Designing a minibinder against a phage protein

The starting design is a 71-residue minibinder that meets its target, a phage protein, with two helices. All structures here are modeled, and the effects on binding are estimates drawn from them that have not been tested by experiment.

Target sequence: MAKLKRNIIQLVEDPKANEIKLQTYLTPHFISFEIVYEAMDLIDDIEDENSTMKPREIADRLMDMVVKIYDNQFAVKDLKERMHAPDGMNALREQVVFITQGQQTEETRNFIQNMK

Starting binder sequence: GPGRYTEEQADRDRARLARLAREAGYPAEERFNVLQEFLSYALSPDPAERDRRIRQTFREVRERLERRRAA

Modelled complex:
Amino acid sequence: MAKLKRNIIQLVEDPKANEIKLQTYLTPHFISFEIVYEAMDLIDDIEDENSTMKPREIADRLMDMVVKIYDNQFAVKDLKERMHAPDGMNALREQVVFITQGQQTEETRNFIQNMK
Amino acid sequence: GPGRYTEEQADRDRARLARLAREAGYPAEERFNVLQEFLSYALSPDPAERDRRIRQTFREVRERLERRRAA
Repeated sequence: MAKLKRNIIQLVEDPKANEIKLQTYLTPHFISFEIVYEAMDLIDDIEDENSTMKPREIADRLMDMVVKIYDNQFAVKDLKERMHAPDGMNALREQVVFITQGQQTEETRNFIQNMK
Repeated sequence: GPGRYTEEQADRDRARLARLAREAGYPAEERFNVLQEFLSYALSPDPAERDRRIRQTFREVRERLERRRAA
């Protein structure tokens, strides 16, 4: 049986807490090809030299895509408030790369390895 | 001053970078990576780091384009 690839994202559990703890979310066991099409459309829009796409608009669309990839286990508000800076935009990018290219993050590989 | 970088300028830089990366022969996945790195820099709250990183990104793409044209 082929092993389905999964990815993770980590959000700060409570940004106001004295001790910072991370909540780990995994992509669902199955991600529909419809979501891949949506991610590819977003990439096409970002690369379209004839379109107008401002940075904050791109960030919002990326966050919407990541919420869909993770099957609404969290909302955009969670990404805006609980994503660990300074790597927030890179973390969003890595999720889109995962869904379109199958490339897992190092954090995901380590997390899965430690589950064994 | 040197701290100004409007959303309109960022959109123009995005479009220019997308064109340059295609001309430089970047494969699709690398073009997306380059544009996403640009986005993270464009949204940086530190103007000096933003400007430095964006210049570096364009320099790297232009250098690849020059190498491709020389080959």

The binder's first helix runs along a polar stretch of the target, from E47 through a loop to R56. Binder R14 hydrogen-bonds to the backbone there, while binder E7, E8 and R22 form salt bridges. The second helix lays F32, L35, L39 and L43 against a largely hydrophobic target surface that includes I43, I46, P55, I58, M89, V96 and V97. Each variant is compared with the baseline, the best design so far, and all mutations are in the binder.

1. F to H at position 32 is predicted to weaken binding. In the baseline, this phenylalanine on the second helix rests against target I43, V96 and V97. With histidine, the model cannot place the binder reliably. A smaller, more polar ring is probably a poor partner for these aliphatic side chains, and the baseline stands.

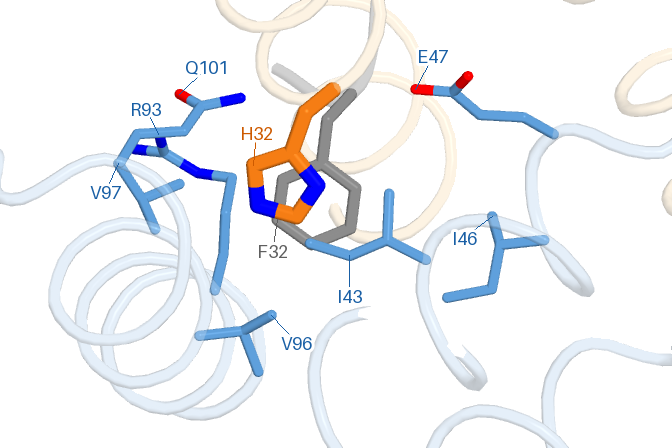
F to H at position 32 near target I43, V96 and V97, with the old side chain in gray, the new one in orange and target residues in blue. Each close-up shows one of several predicted models, with close polar atoms joined by dashes; the text goes by what most predictions agree on, which may be fewer bonds.

2. Here F to M at position 32 is examined. Predicted binding is diminished by it, and again no dependable pose emerges. Methionine is hydrophobic, so greasiness alone seems insufficient. Taken with histidine, it suggests that the patch at target I43, V96 and V97 prefers a broad, rigid, nonpolar ring. F32 stays.

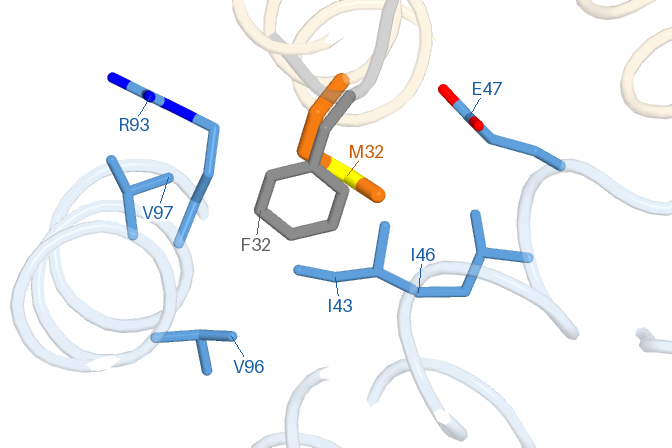
F to M at position 32, with target I43, I46, V96 and V97.

3. A to L at position 18, when placed in the baseline, shifts predicted binding very unfavorably. The alanine sits on the first helix against target E47, and the leucine variant has no trustworthy placement. A likely reason is that there is room for little more than a methyl group, so the mutation is dropped.

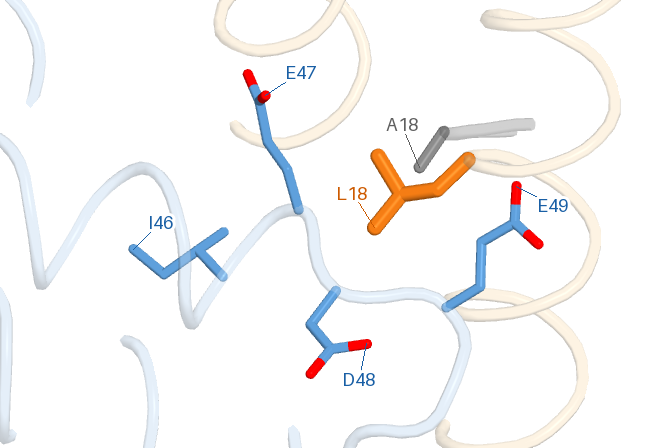
A to L at position 18, beside target I46, E47, D48 and E49.

4. D to V at position 11 is predicted to be beneficial for binding. The aspartate touches target T52 and M53 and hydrogen-bonds to the M53 backbone. Valine gives up that bond and lies against target T52 and K54, while binder E8 loses its packing against K54 and binder R14 its contact with M53. Valine may suit the threonine methyl and the lysine's carbon chain, and it avoids the cost of stripping water from a charge. This variant becomes the baseline.

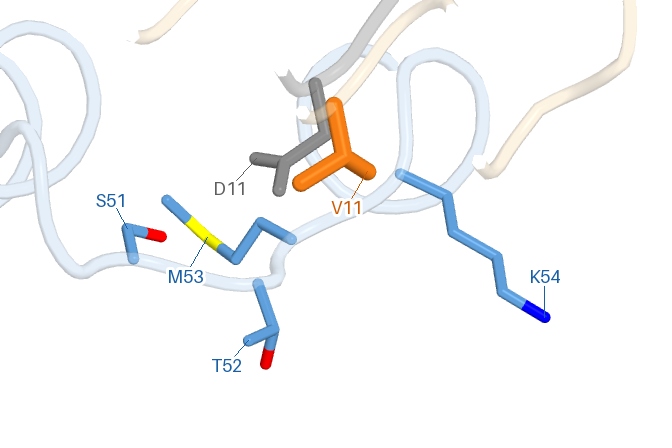
D to V at position 11, with target S51, T52, M53 and K54.

5. R to A at position 14 is expected to weaken binding greatly. The arginine hydrogen-bonds to the backbone of target I46, D48 and S51, and without it the binder's position becomes uncertain. A guanidinium group can donate to several carbonyls at once, which probably anchors the first helix where the target's helix turns into a loop. Alanine can do none of this, and R14 is kept.

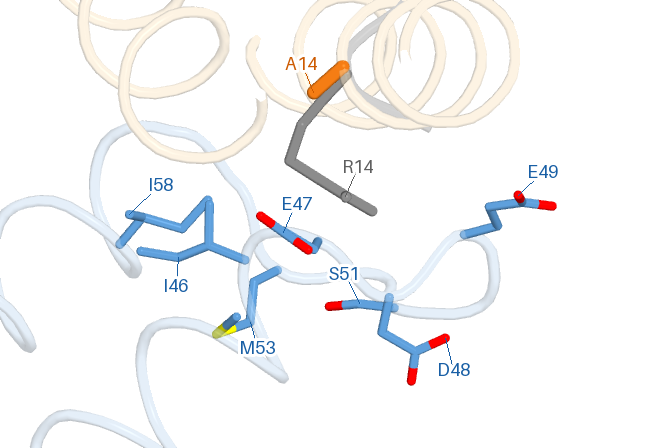
R to A at position 14, laid onto the baseline's pose, with target I46, D48 and S51.

6. Here R to H at position 31 and L to F at position 39 are examined together. Predicted binding is sharply diminished by them. In the baseline, R31 forms a salt bridge with target E47, and L39 nestles among target P55, I58 and M89. The variant yields no reliable complex. Histidine is shorter and mostly uncharged, and phenylalanine may be too bulky, but the loss cannot be assigned to either alone. Neither is kept.

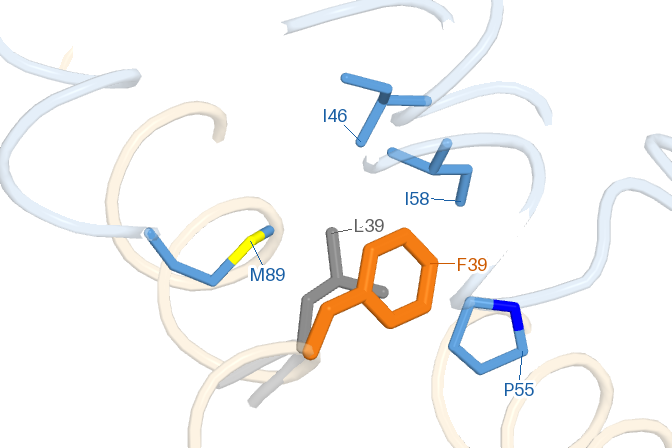
L to F at position 39, laid onto the baseline's pose, with target I46, P55, I58 and M89.

7. E to D at position 7 and A to Q at position 15, when placed in the baseline, favorably shift predicted binding. The shorter acid still touches target K54 but loses the salt bridge to target R56. Glutamine keeps alanine's contact with target E49 and adds a hydrogen bond to the backbone of target S51. That bond is a plausible source of the gain, though the pair does not isolate it. Both mutations are carried forward.

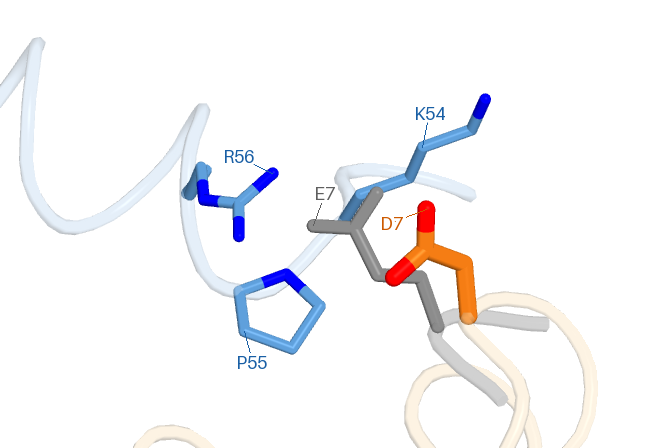
E to D at position 7, with target K54, P55 and R56.

8. N to A at position 33 with L to V at position 39 is likely beneficial for binding, according to the model. Alanine trades asparagine's hydrogen bond to target R93 for simple contact with it. Valine keeps leucine's partners, target P55, I58 and M89. Binder Q36 also gains contact with target L62 and M89 and a hydrogen bond to the M89 backbone. The smaller side chains may together let the second helix settle closer, and both join the baseline.

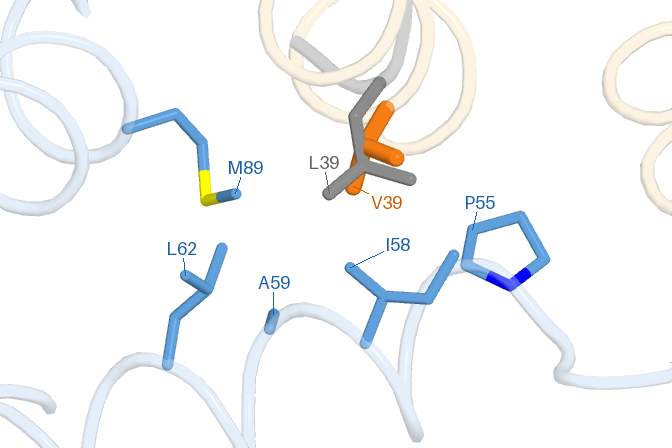
L to V at position 39, with target P55, I58, L62 and M89.

9. R to K at position 19 with S to Q at position 40 has essentially no predicted effect on binding. Lysine lies against target E49 as arginine does, with the same charge, and glutamine touches target M89 as serine does. With the same partners on both sides, there is little to distinguish the designs, and the baseline is unchanged.

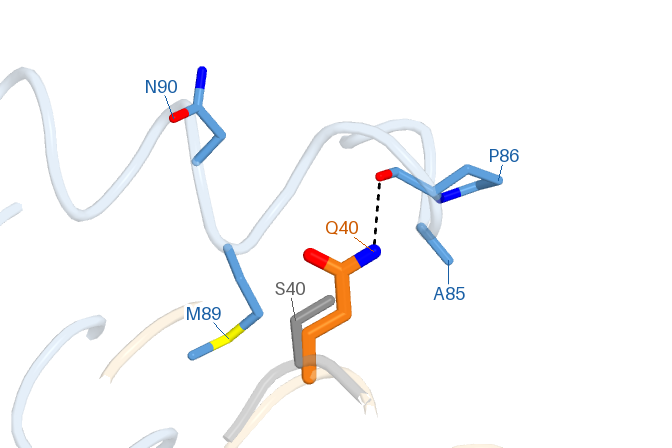
S to Q at position 40, with target A85, P86, M89 and N90.

10. Here S to G at position 40 is examined. Predicted binding is largely unaffected by it. Serine touches target M89, whereas glycine only grazes it. Since both a longer side chain and none at all appear tolerated, this contact probably contributes little. The baseline retains serine.

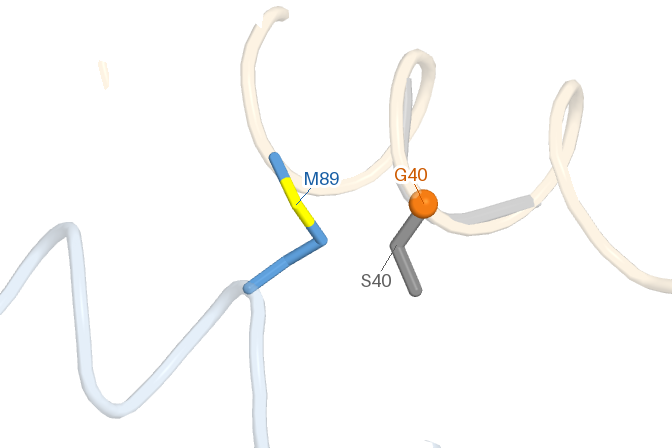
S to G at position 40, next to target M89.

11. Q to V at position 36, when placed in the baseline, favorably shifts predicted binding. Valine keeps contact with target L62, M89 and R93 but loses glutamine's hydrogen bond to the M89 backbone. Binder F32 gains contact with target I46 and a hydrogen bond from its own backbone to target E47, while binder R31 stops packing against E47. A compact nonpolar group seems to suit this mostly hydrophobic site better than an amide, and the variant is the new baseline.

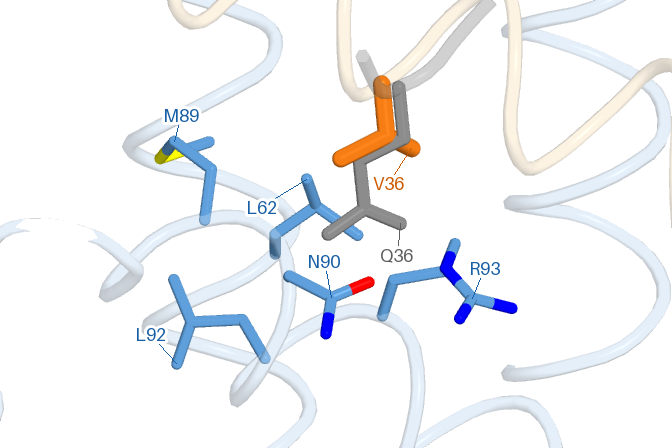
Q to V at position 36, with target L62, M89, L92 and R93.

12. E to R at position 29 is predicted to be about neutral for binding. The glutamate only brushes target R93, V97, Q101 and Q103. Arginine reaches V97 and hydrogen-bonds to Q103, yet gains no clear advantage. At the rim of an interface, water competes well for such bonds, which may explain the result. The mutation is not adopted.

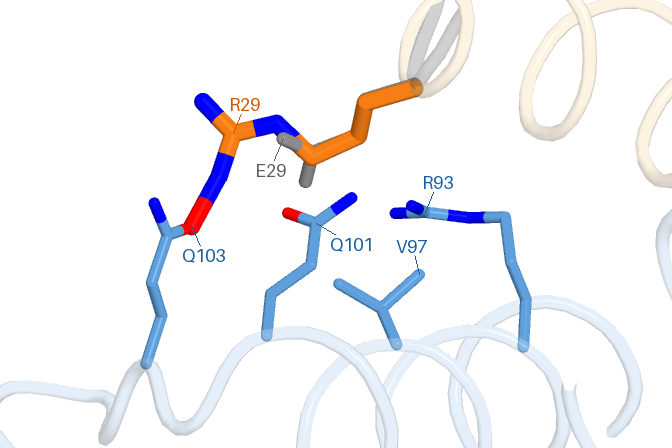
E to R at position 29, with target R93, V97, Q101 and Q103.

13. Q to D at position 15 is expected to weaken binding. Aspartate still touches target E49 but loses the hydrogen bond to the backbone of target S51. Binder R14 also loses its bond to S51, and the backbone of binder F32 its bond to target E47. A short acid lacks glutamine's reach and donor group, and is probably repelled by this acidic loop. Q15 stays.

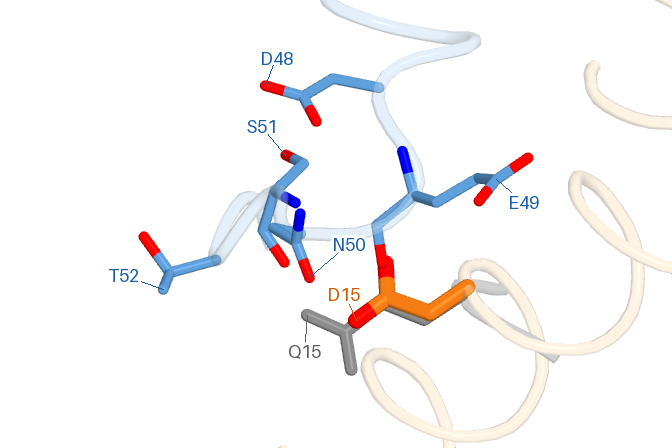
Q to D at position 15, with target D48, E49, S51 and T52.

14. Here A to E at position 18 is examined. Predicted binding is greatly diminished by it. In the current baseline, alanine makes only glancing contact with target E47 and E49, whereas glutamate presses against both. Binder R22 loses its salt bridge to E49, and binder F32 gains contact with E47 but loses target V96. Charge repulsion is likely, but uncharged leucine also fares badly, so crowding may be the shared problem. Alanine is retained.

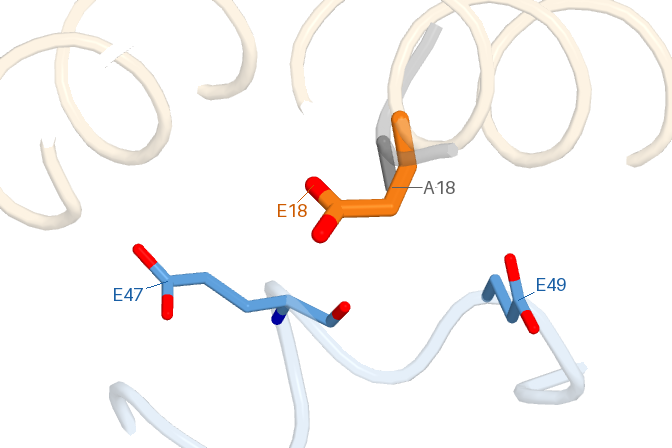
A to E at position 18, with target E47 and E49.

15. D to E at position 7 and R to M at position 31, when placed in the baseline, leave predicted binding about where it was. In this baseline the aspartate forms a salt bridge with target K54, and glutamate does the same. Methionine replaces the salt bridge to target E47 with plain contact, and binder A18 now touches target E49. Unless the effects cancel, neither the acid's length nor the charge at position 31 matters much. The baseline stands.

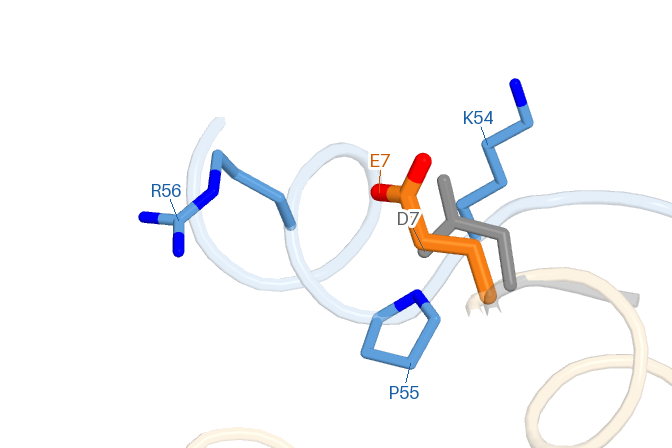
D to E at position 7, with target K54, P55 and R56.

16. V to Y at position 36 with L to I at position 43 is predicted to be detrimental to binding. Tyrosine keeps valine's partners, target L62, M89 and R93, and hydrogen-bonds to the backbone of M89 and R93. The isoleucine keeps leucine's contacts with target P55 and R56 and adds M89. However, binder F32 loses target V97, and binder A33 loses R93. The large ring may pry that end of the helix away, though the isoleucine could also contribute. Neither is kept.

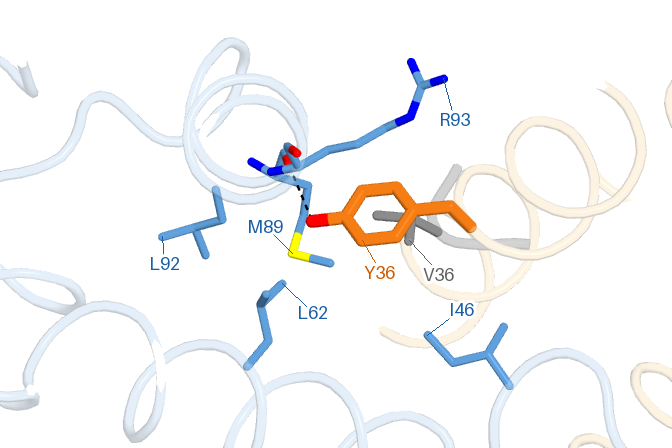
V to Y at position 36, with target L62, M89, L92 and R93.

17. E to W at position 29 with V to F at position 39 greatly weakens predicted binding. Like glutamate, tryptophan hardly engages the target, skimming only Q101. Phenylalanine touches target P55 and I58 but loses valine's contact with M89, while binder R14 and A18 gain contact with target S51 and E49, respectively. Both variants containing F39 fare much worse, which points to excess bulk there, although each carries a second mutation. Both changes are discarded.

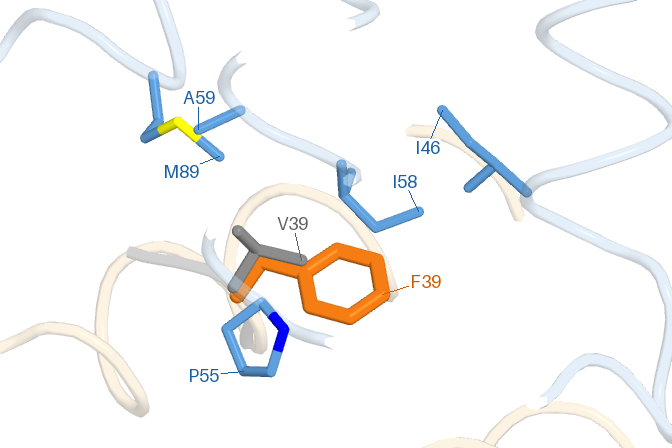
V to F at position 39, with target I46, P55, I58 and M89.

The best design overall is the one from variant 11, which is predicted to bind far better than the start and has a confidently modeled interface. It differs from the start by carrying D7, V11, Q15, A33, V36 and V39.

Final binder sequence: GPGRYTDEQAVRDRQRLARLAREAGYPAEERFAVLVEFVSYALSPDPAERDRRIRQTFREVRERLERRRAA

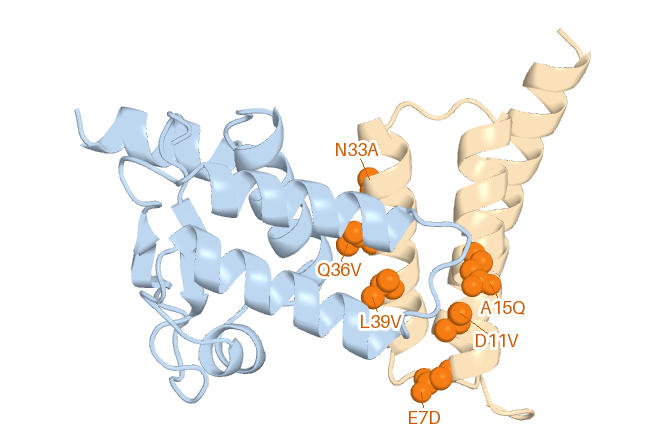
The final complex, with the target in pale blue, the binder in pale orange and the side chains that differ from the start as orange spheres.

Along the target's acidic loop, the predictions favor a binder that hydrogen-bonds to the backbone, with arginine at position 14 and glutamine at 15. They also favor valine at 11, against target T52 and K54, and alanine at 18, close to target E47 and E49. Either acid serves at position 7, opposite target K54.

On the hydrophobic surface, the predictions favor phenylalanine at binder position 32, against target I43, I46, V96 and V97, and a compact valine at 36, against target L62, M89 and R93. Valine at 39 and alanine at 33 are favored as a pair. Binder L35 and L43 complete this face, although neither is varied alone. Positions 19, 29, 31 and 40 appear more forgiving.

The changes to avoid, by these predictions, are removing R14, replacing F32 with histidine or methionine, enlarging position 18, placing aspartate at 15, and probably putting aromatic rings at 36 or 39. Extra hydrogen bonds do not reliably help, and in the middle of the second helix the models favor small nonpolar side chains that fit closely.